The target is a tail assembly chaperone from an unclassified Caudoviricetes phage, or possibly one domain of it. Its binding site poses a mixed chemical problem: hydrophobic and aromatic side chains lie among charged and hydroxyl groups, spread over helices and loops. A binder has to cover the nonpolar surface without stranding polar groups that would otherwise be hydrated.

Target sequence: MTATLTTLIAQLNEEIPLNDEPITEAEAISDGFPETGDKAKPFLPGRNVSDETFIAALRGAVAAKPNFIYEPSPVLDDSGEPEIGYLTGEPLKQCTYLKKDGLTGDCGVGVALIASGVNPEWLKHREGGSAYSLMQQLGYSRPTLLFADSFQSDQDTGVSWAQALADAEHKLGNATS

The starting binder is a 70-residue miniprotein of two helices joined by a loop: MSKKEKIKEKLEEKIYQAEIVYYAVKDRVFFIEKKGGDSSSDKENLEKLAKIIESLEKRIKKLEEKVKKL

A model of the two together, with the target as the first chain:
Amino acid sequence: MTATLTTLIAQLNEEIPLNDEPITEAEAISDGFPETGDKAKPFLPGRNVSDETFIAALRGAVAAKPNFIYEPSPVLDDSGEPEIGYLTGEPLKQCTYLKKDGLTGDCGVGVALIASGVNPEWLKHREGGSAYSLMQQLGYSRPTLLFADSFQSDQDTGVSWAQALADAEHKLGNATS
Amino acid sequence: MSKKEKIKEKLEEKIYQAEIVYYAVKDRVFFIEKKGGDSSSDKENLEKLAKIIESLEKRIKKLEEKVKKL
């Protein structure tokens, strides 16, 4: 990405005359992830970003378990109690990209990223972040970002993997046609 | 490139810019809430960003519908 988040915010506030208040840098910025492990390379040696590899890997994961309903993990505070979403009043939950071994994909996006050669050490420090953001950092094209985001959103709200994939495929077809 | 195609490309670039900001703020909401903090200001900003993206998408759909009719 060549433009900074500050620049993008300024452009949005200046150029899109919608009825809402401008978004300030302080309200929009998150460098957001913990700094631990940022030295790890994003892809394992000999691997690189490939939209086609990611999409095929996600399709393969779904084909193996089409009726699977993913259950997001509860987010726990320092005392082991569930964190509560401030505005929703509901327990905070997250897609975990990696299983507890820190090496194996857990959610469908995680399985597809590991199969694509993403370095698990890099990925583990981005747990809690959206698939869109971390995959944008990895260099995936926008159609693939929307594909992964659609799948993750459906998966995390109890939609079967087959249906989540079907919805994500529809988004992908629209973005590439 | 036709005038409509140039406008569509410009709108798509603005959508992409807004998406990057949207997901950055969404990630910040998650990490604020993970620490038990107040994310209400950031959630208000997410709603503003979603409306901006929706408005841009509607403009693109109108352009696409005109092209399909040709």

All structures and binding effects described here are predicted by computation, and none is measured in the laboratory. Each step makes substitutions in the baseline, the best design up to that point. Substitutions always refer to the binder.

## Step 1: Q17R/E19M/R28K/S41T

In the binder's first helix, Q17 grazes target L8, Q11 and L12, and R28 rests on target S30. Binder E19 lies against target Y132, hydrogen-bonds to it and forms a salt bridge with target R142. S41, in the second helix, has no stable partner.

The variant scores far below the baseline and is discarded. It cannot be placed reliably on the target. Methionine cannot reproduce the polar bonds of E19, a plausible cause, though the other substitutions may contribute.

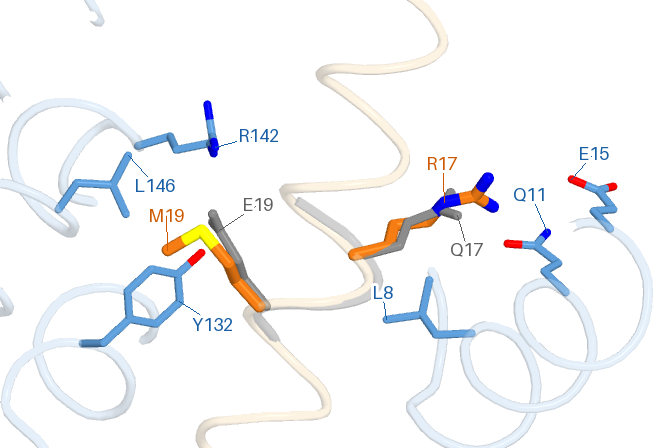
Q17R/E19M laid onto the earlier pose near target L8, Y132 and R142, with old side chains gray, new ones orange and target residues blue. Throughout, dashed lines are the polar contacts of just the one model drawn; the text counts only contacts that most of the models share.

## Step 2: R28K

Alone this time, the binder arginine that rests on target S30 becomes lysine.

The change is predicted to be neutral, and the baseline stands. K28 only brushes target D31 and G32, the pose shifts, and binder A18 leaves target L12. Arginine seems dispensable here, so its loss alone is unlikely to explain step 1.

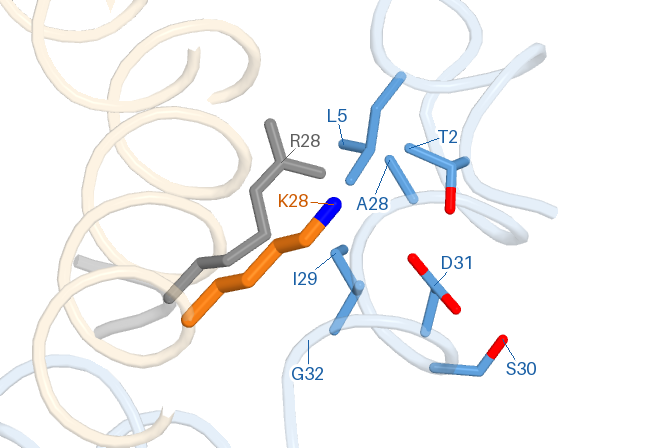
R28K beside target S30, D31 and G32.

## Step 3: K3L/R28K/E47D

R28K again replaces the contact with target S30, now alongside substitutions at K3 in the first helix and E47 in the second, neither of which engages the target.

The modelled interface improves, and all three are carried forward. L3 and D47 still have no steady partners, and K28 skims target G32. Elsewhere, binder I20 gains contact with target Q136, and binder V25 with target I29. Since R28K alone is neutral, the others may act indirectly, but their contacts do not explain the gain.

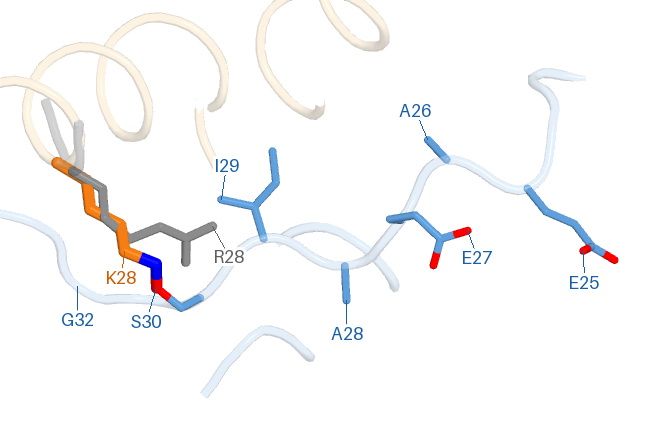
R28K near target I29, S30 and G32.

## Step 4: I20E

Binder I20, midway along the first helix, lies against target Q136.

Glutamate here is predicted to be very harmful and is rejected. No dependable pose emerges. The likely cost is exchanging a hydrophobic contact for a charge that must shed water, next to the binder's already acidic E19.

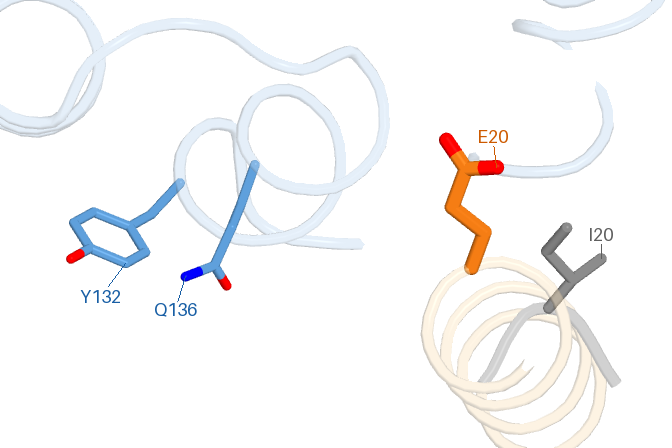
I20E with target Y132 and Q136.

## Step 5: V21L/Y23H/K66Q

In the first helix, V21 touches target L5, while Y23 contacts target Y132 and D149 and hydrogen-bonds to the latter. K66, near the binder's C-terminus, is unengaged.

This combination scores below the baseline and is set aside. H23 keeps target Y132 but loses D149, probably because histidine lacks the reach of the tyrosine hydroxyl. In a shifted pose, L21 and Q66 merely graze target I23 and L8, respectively, and binder Y16 loses target Q136. No single substitution can be blamed.

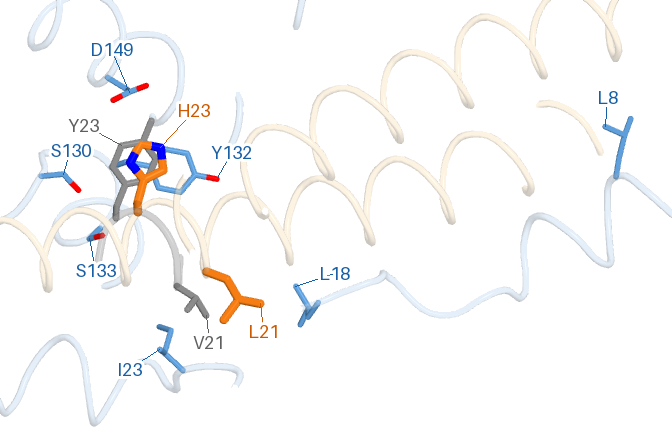
Y23H/V21L with target I23, Y132 and D149.

## Step 6: K28Y/F30I/D42L

Late in the first helix, K28 brushes target G32, and F30 sits among target V75, Q94 and G128. D42, in the second helix, lightly touches target I29.

The modelled interface deteriorates sharply, so none is retained. The binder has no credible placement. Branched isoleucine may be unable to span the loop residues covered by the flat F30 ring, although the new tyrosine or leucine could also interfere.

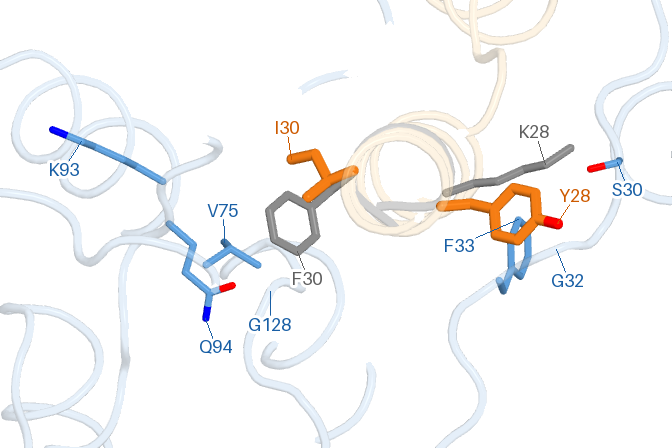
K28Y/F30I laid onto the earlier pose, with target G32, V75, Q94 and G128.

## Step 7: F31L/E33N/K48Q

Near the end of the first helix, F31 covers target P34 and G128, and E33 leans on target L92. K48, in the second helix, forms a salt bridge with target E27.

The set is predicted to be deleterious and is dropped. L31 moves to target F33, Q48 has no partner, and N33 hydrogen-bonds to the backbone of target Y86 and L87. As the pose shifts, binder K34 and L46 gain loop contacts, but binder V25, F30 and D38 lose target I29, V75 and Y86, respectively. The new bonds apparently do not offset these losses and the missing ring and salt bridge.

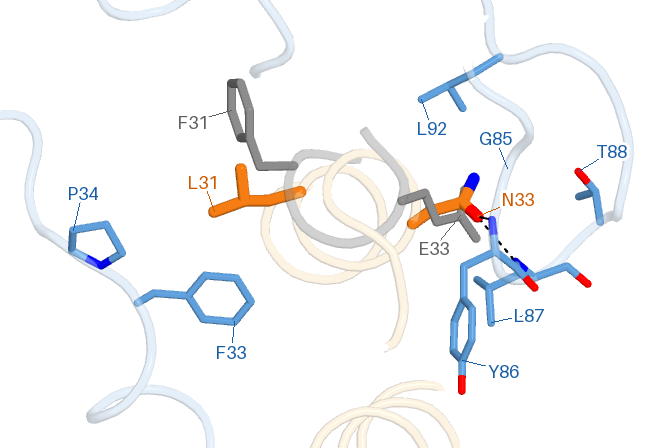
E33N/F31L among target F33, P34, Y86, L87 and L92.

## Step 8: Q17F/I20T/G37F/R59V

Binder Q17 grazes target L12, and binder I20 contacts target Q136. G37, in the connecting loop, skims target Y86, while R59 in the second helix is free.

The variant scores below the baseline, which is kept. Neither phenylalanine finds a steady partner, and V59 only brushes target I16. T20 retains target Q136 and hydrogen-bonds to it, as does binder Y16 in the shifted pose, while binder V25 loses target I29. Position 20 thus seems to accommodate a small neutral side chain more readily than glutamate. Losing the flexible loop glycine is one possible cost.

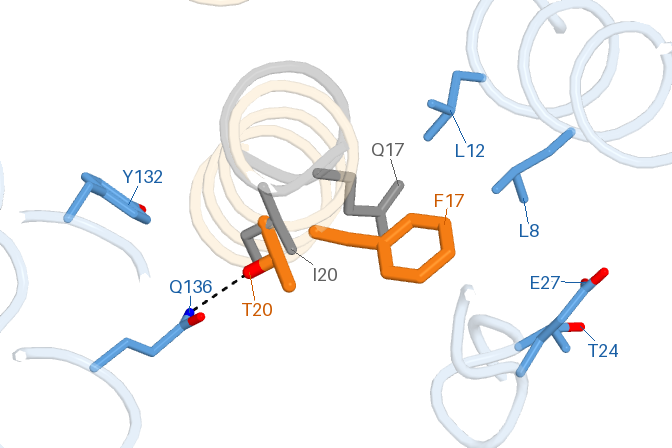
Q17F/I20T near target L12, Y132 and Q136.

## Step 9: S55A

S55, in the binder's second helix, makes no lasting target contact.

Alanine is predicted to be harmless but is not adopted. It too is unengaged. The pose shifts, giving binder K48 a hydrogen bond to target N19 while binder K14 and V25 lose target I16 and I29. These changes may roughly cancel.

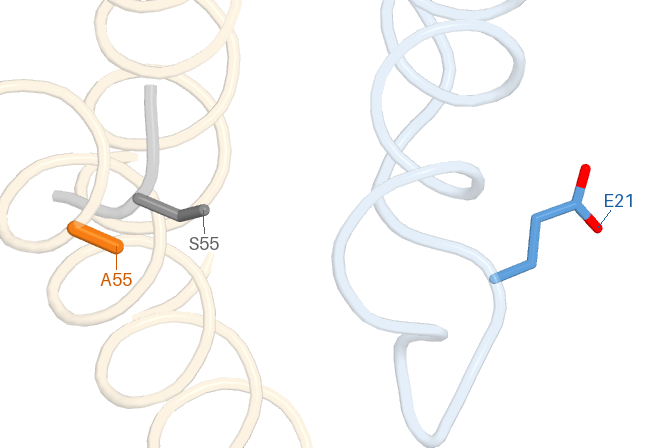
S55A with target E21.

## Step 10: Y16F/D27E/E33Q

All three sites lie in the first helix. Y16 contacts target Q136 and R142, and E33 target L92. D27 sits against target G129 and hydrogen-bonds to the backbone of target S130 and the side chains of target S130 and S133.

The result scores far below the baseline and is abandoned. Its pose is uncertain. D27E is a natural suspect, since an extra methylene would displace the carboxylate from closely spaced donors, but it is not tested alone.

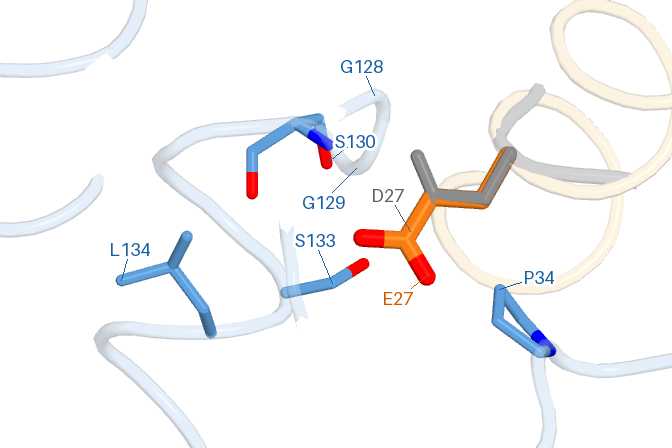
D27E laid onto the earlier pose, with target G129, S130 and S133.

## Step 11: K14R/E19G/K26E/L49E

In the first helix, K14 touches target I16, E19 bonds to target Y132 and R142, and K26 grazes target S153. L49, in the second helix, is not in steady contact.

Together these are predicted to be strongly deleterious, and the baseline is unchanged. No reliable complex results. Glycine removes the E19 carboxylate and tends to destabilize helices, while the new glutamates might disturb the binder's fold or charge balance.

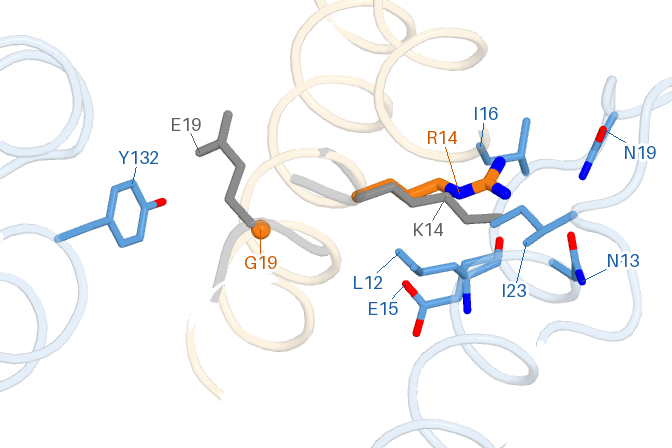
K14R/E19G laid onto the earlier pose near target E15, I16 and Y132.

## Step 12: L11M/E19L/K43M

Binder L11, early in the first helix, has no target partner. E19 holds its bonds to target Y132 and R142, and K43 in the second helix rests on target L87.

Here the modelled interface deteriorates severely, and the variant is rejected. Again the binder cannot be positioned with confidence. Methionine, glycine and leucine at position 19 all accompany this result, which suggests that the carboxylate matters, though each comes with other substitutions.

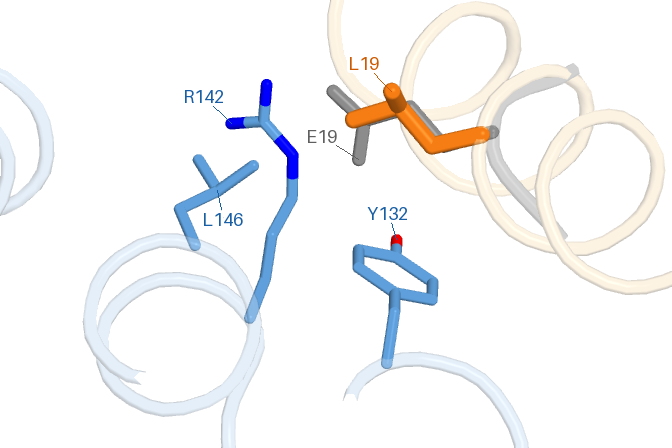
E19L laid onto the earlier pose, with target Y132, R142 and L146.

## Step 13: L11V

The unengaged leucine in the binder's first helix becomes a smaller, branched valine.

This substitution is predicted to be beneficial and enters the baseline. V11 has no steady target contact either, but the pose shifts. Binder K34 and R59 gain hydrogen bonds to target Q94 and N13, and binder L46 reaches target Y86, while binder D38 and K43 release target Y86 and L87. The effect is presumably indirect, perhaps through the fit between the two helices.

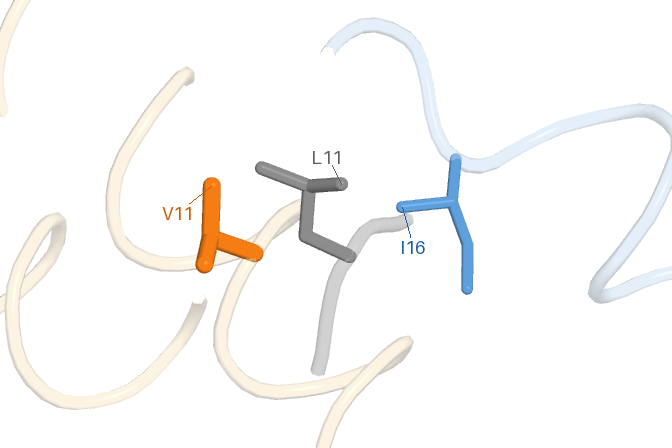
L11V with target I16.

## Step 14: Y16F

Binder Y16 now lies against target Y132, Q136 and R142, and the substitution removes only its hydroxyl.

The variant scores level with the baseline and is not kept. F16 preserves these contacts and adds target L145, so the ring appears sufficient. Although the baseline has since changed, this makes Y16F a less likely cause of the result in step 10.

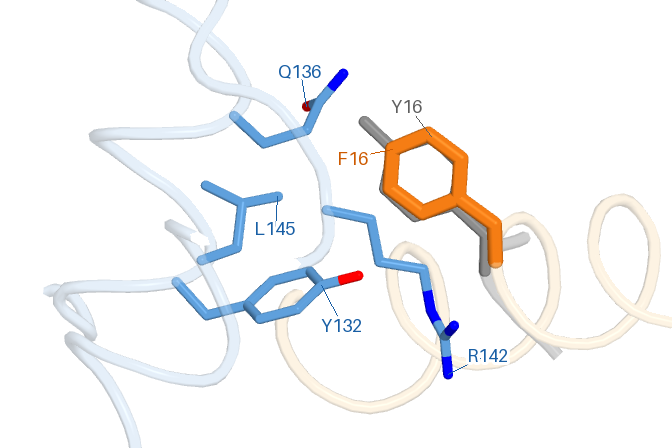
Y16F against target Y132, Q136, R142 and L145.

## Step 15: S55A

Binder S55 still lacks a target partner, and alanine is tried in this newer background.

The predicted effect is neutral, leaving the baseline as it is. A55 meets target L18, but binder R59 loses its hydrogen bond to target N13 as the pose shifts, possibly an even trade.

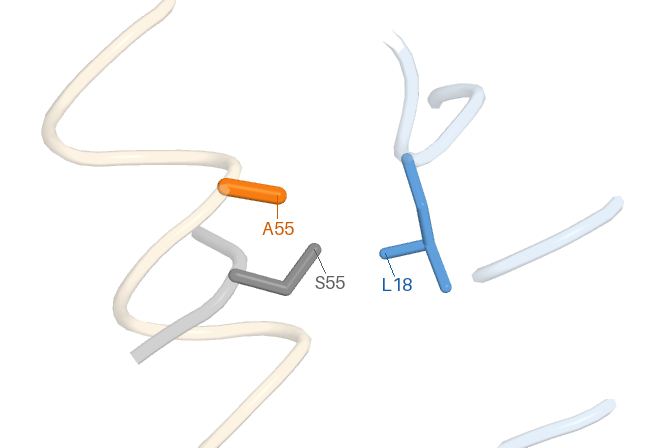
S55A beside target L18.

## Step 16: R59P/L63E/K66M

Toward the end of the second helix, R59 hydrogen-bonds to target N13 and the backbone of target L12. L63 rests on target I16, and K66 brushes target L18.

The trio is predicted to be harmful and is discarded. None of the new residues holds a target contact. The pose shifts, bringing binder A24, F31 and I52 onto target L5, F33 and I16, but separating binder K34 and L46 from target Q94 and Y86. Proline probably distorts the helix, and glutamate is a poor partner for isoleucine.

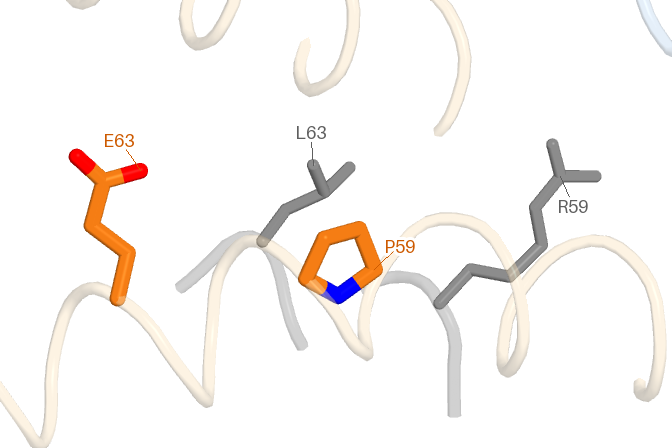
R59P/L63E with the old binder laid onto the new pose and no target residue close enough to draw.

## Step 17: K14T/Y16F/D38L/S55A

Binder K14 forms a salt bridge with target E15, and binder Y16 contacts target Y132, Q136 and R142. D38 in the loop and S55 in the second helix are unengaged.

The variant scores above the baseline, and all four are retained. T14 contacts target I16, F16 exchanges target Q136 for L145, L38 lies on target Y86, and A55 is free. In the shifted pose, binder F31 gains target G129, binder L46 reaches target L87, and binder E33 hydrogen-bonds to that leucine's backbone. Y16F and S55A are each neutral alone, which points to K14T, D38L or the combination. Leucine plausibly suits the aromatic face of target Y86 better than aspartate does.

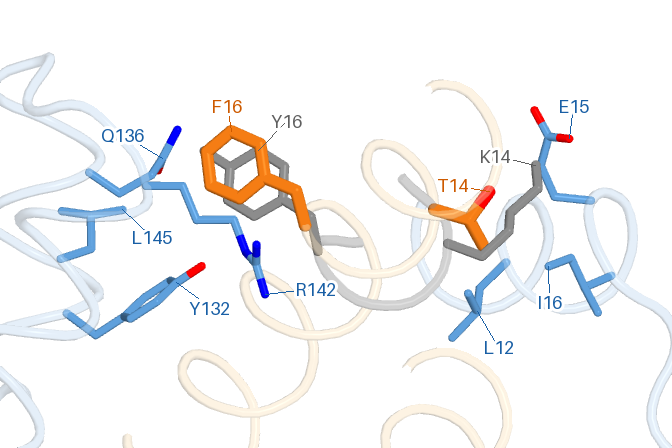
Y16F/K14T with target E15, I16, Y132, R142 and L145.

## What the target wants

The best design overall comes from step 17 and carries K3L/L11V/K14T/Y16F/R28K/D38L/E47D/S55A. It scores far above the start and has a confidently predicted interface.

Final sequence: MSLKEKIKEKVEETIFQAEIVYYAVKDKVFFIEKKGGLSSSDKENLDKLAKIIEALEKRIKKLEEKVKKL

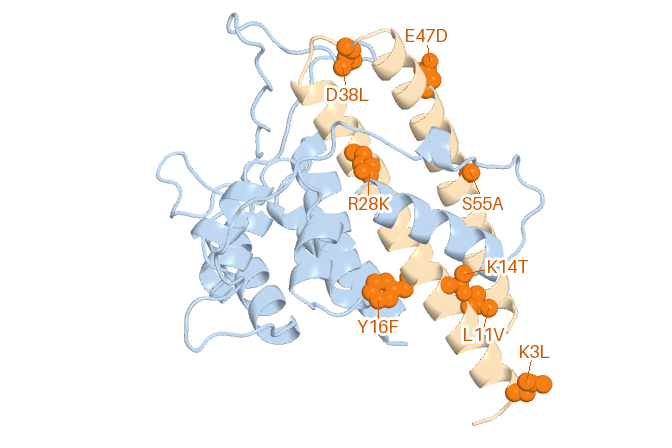
The final complex, with the target pale blue, the binder pale orange and side chains that differ from the start as orange spheres.

The predictions favor a polar core along the binder's first helix: glutamate at 19 for target Y132 and R142, tyrosine at 23 for target D149, and aspartate at 27 for target S130 and S133. These preferences are inferred from contacts and combined substitutions. Around the core, the models favor an aromatic ring at 16, with or without a hydroxyl, isoleucine at 20 against target Q136, and phenylalanines at 30 and 31 over the loops around target G128.

The target's Y86 and L87 form another patch, met in the final model by hydrophobic binder residues V29, L38, L46 and A50, with hydrogen bonds from binder E33 and D47. Binder T14 and L63 flank target I16. Valine at 11 is predicted to be helpful without steady target contact, while positions 28 and 55 tolerate conservative changes.

The clearest single substitution to avoid is glutamate at 20. With less certainty, the predictions also disfavor removing the carboxylate at 19, lengthening the side chain at 27, shrinking the aromatics at 23, 30 and 31, and placing proline in the second helix.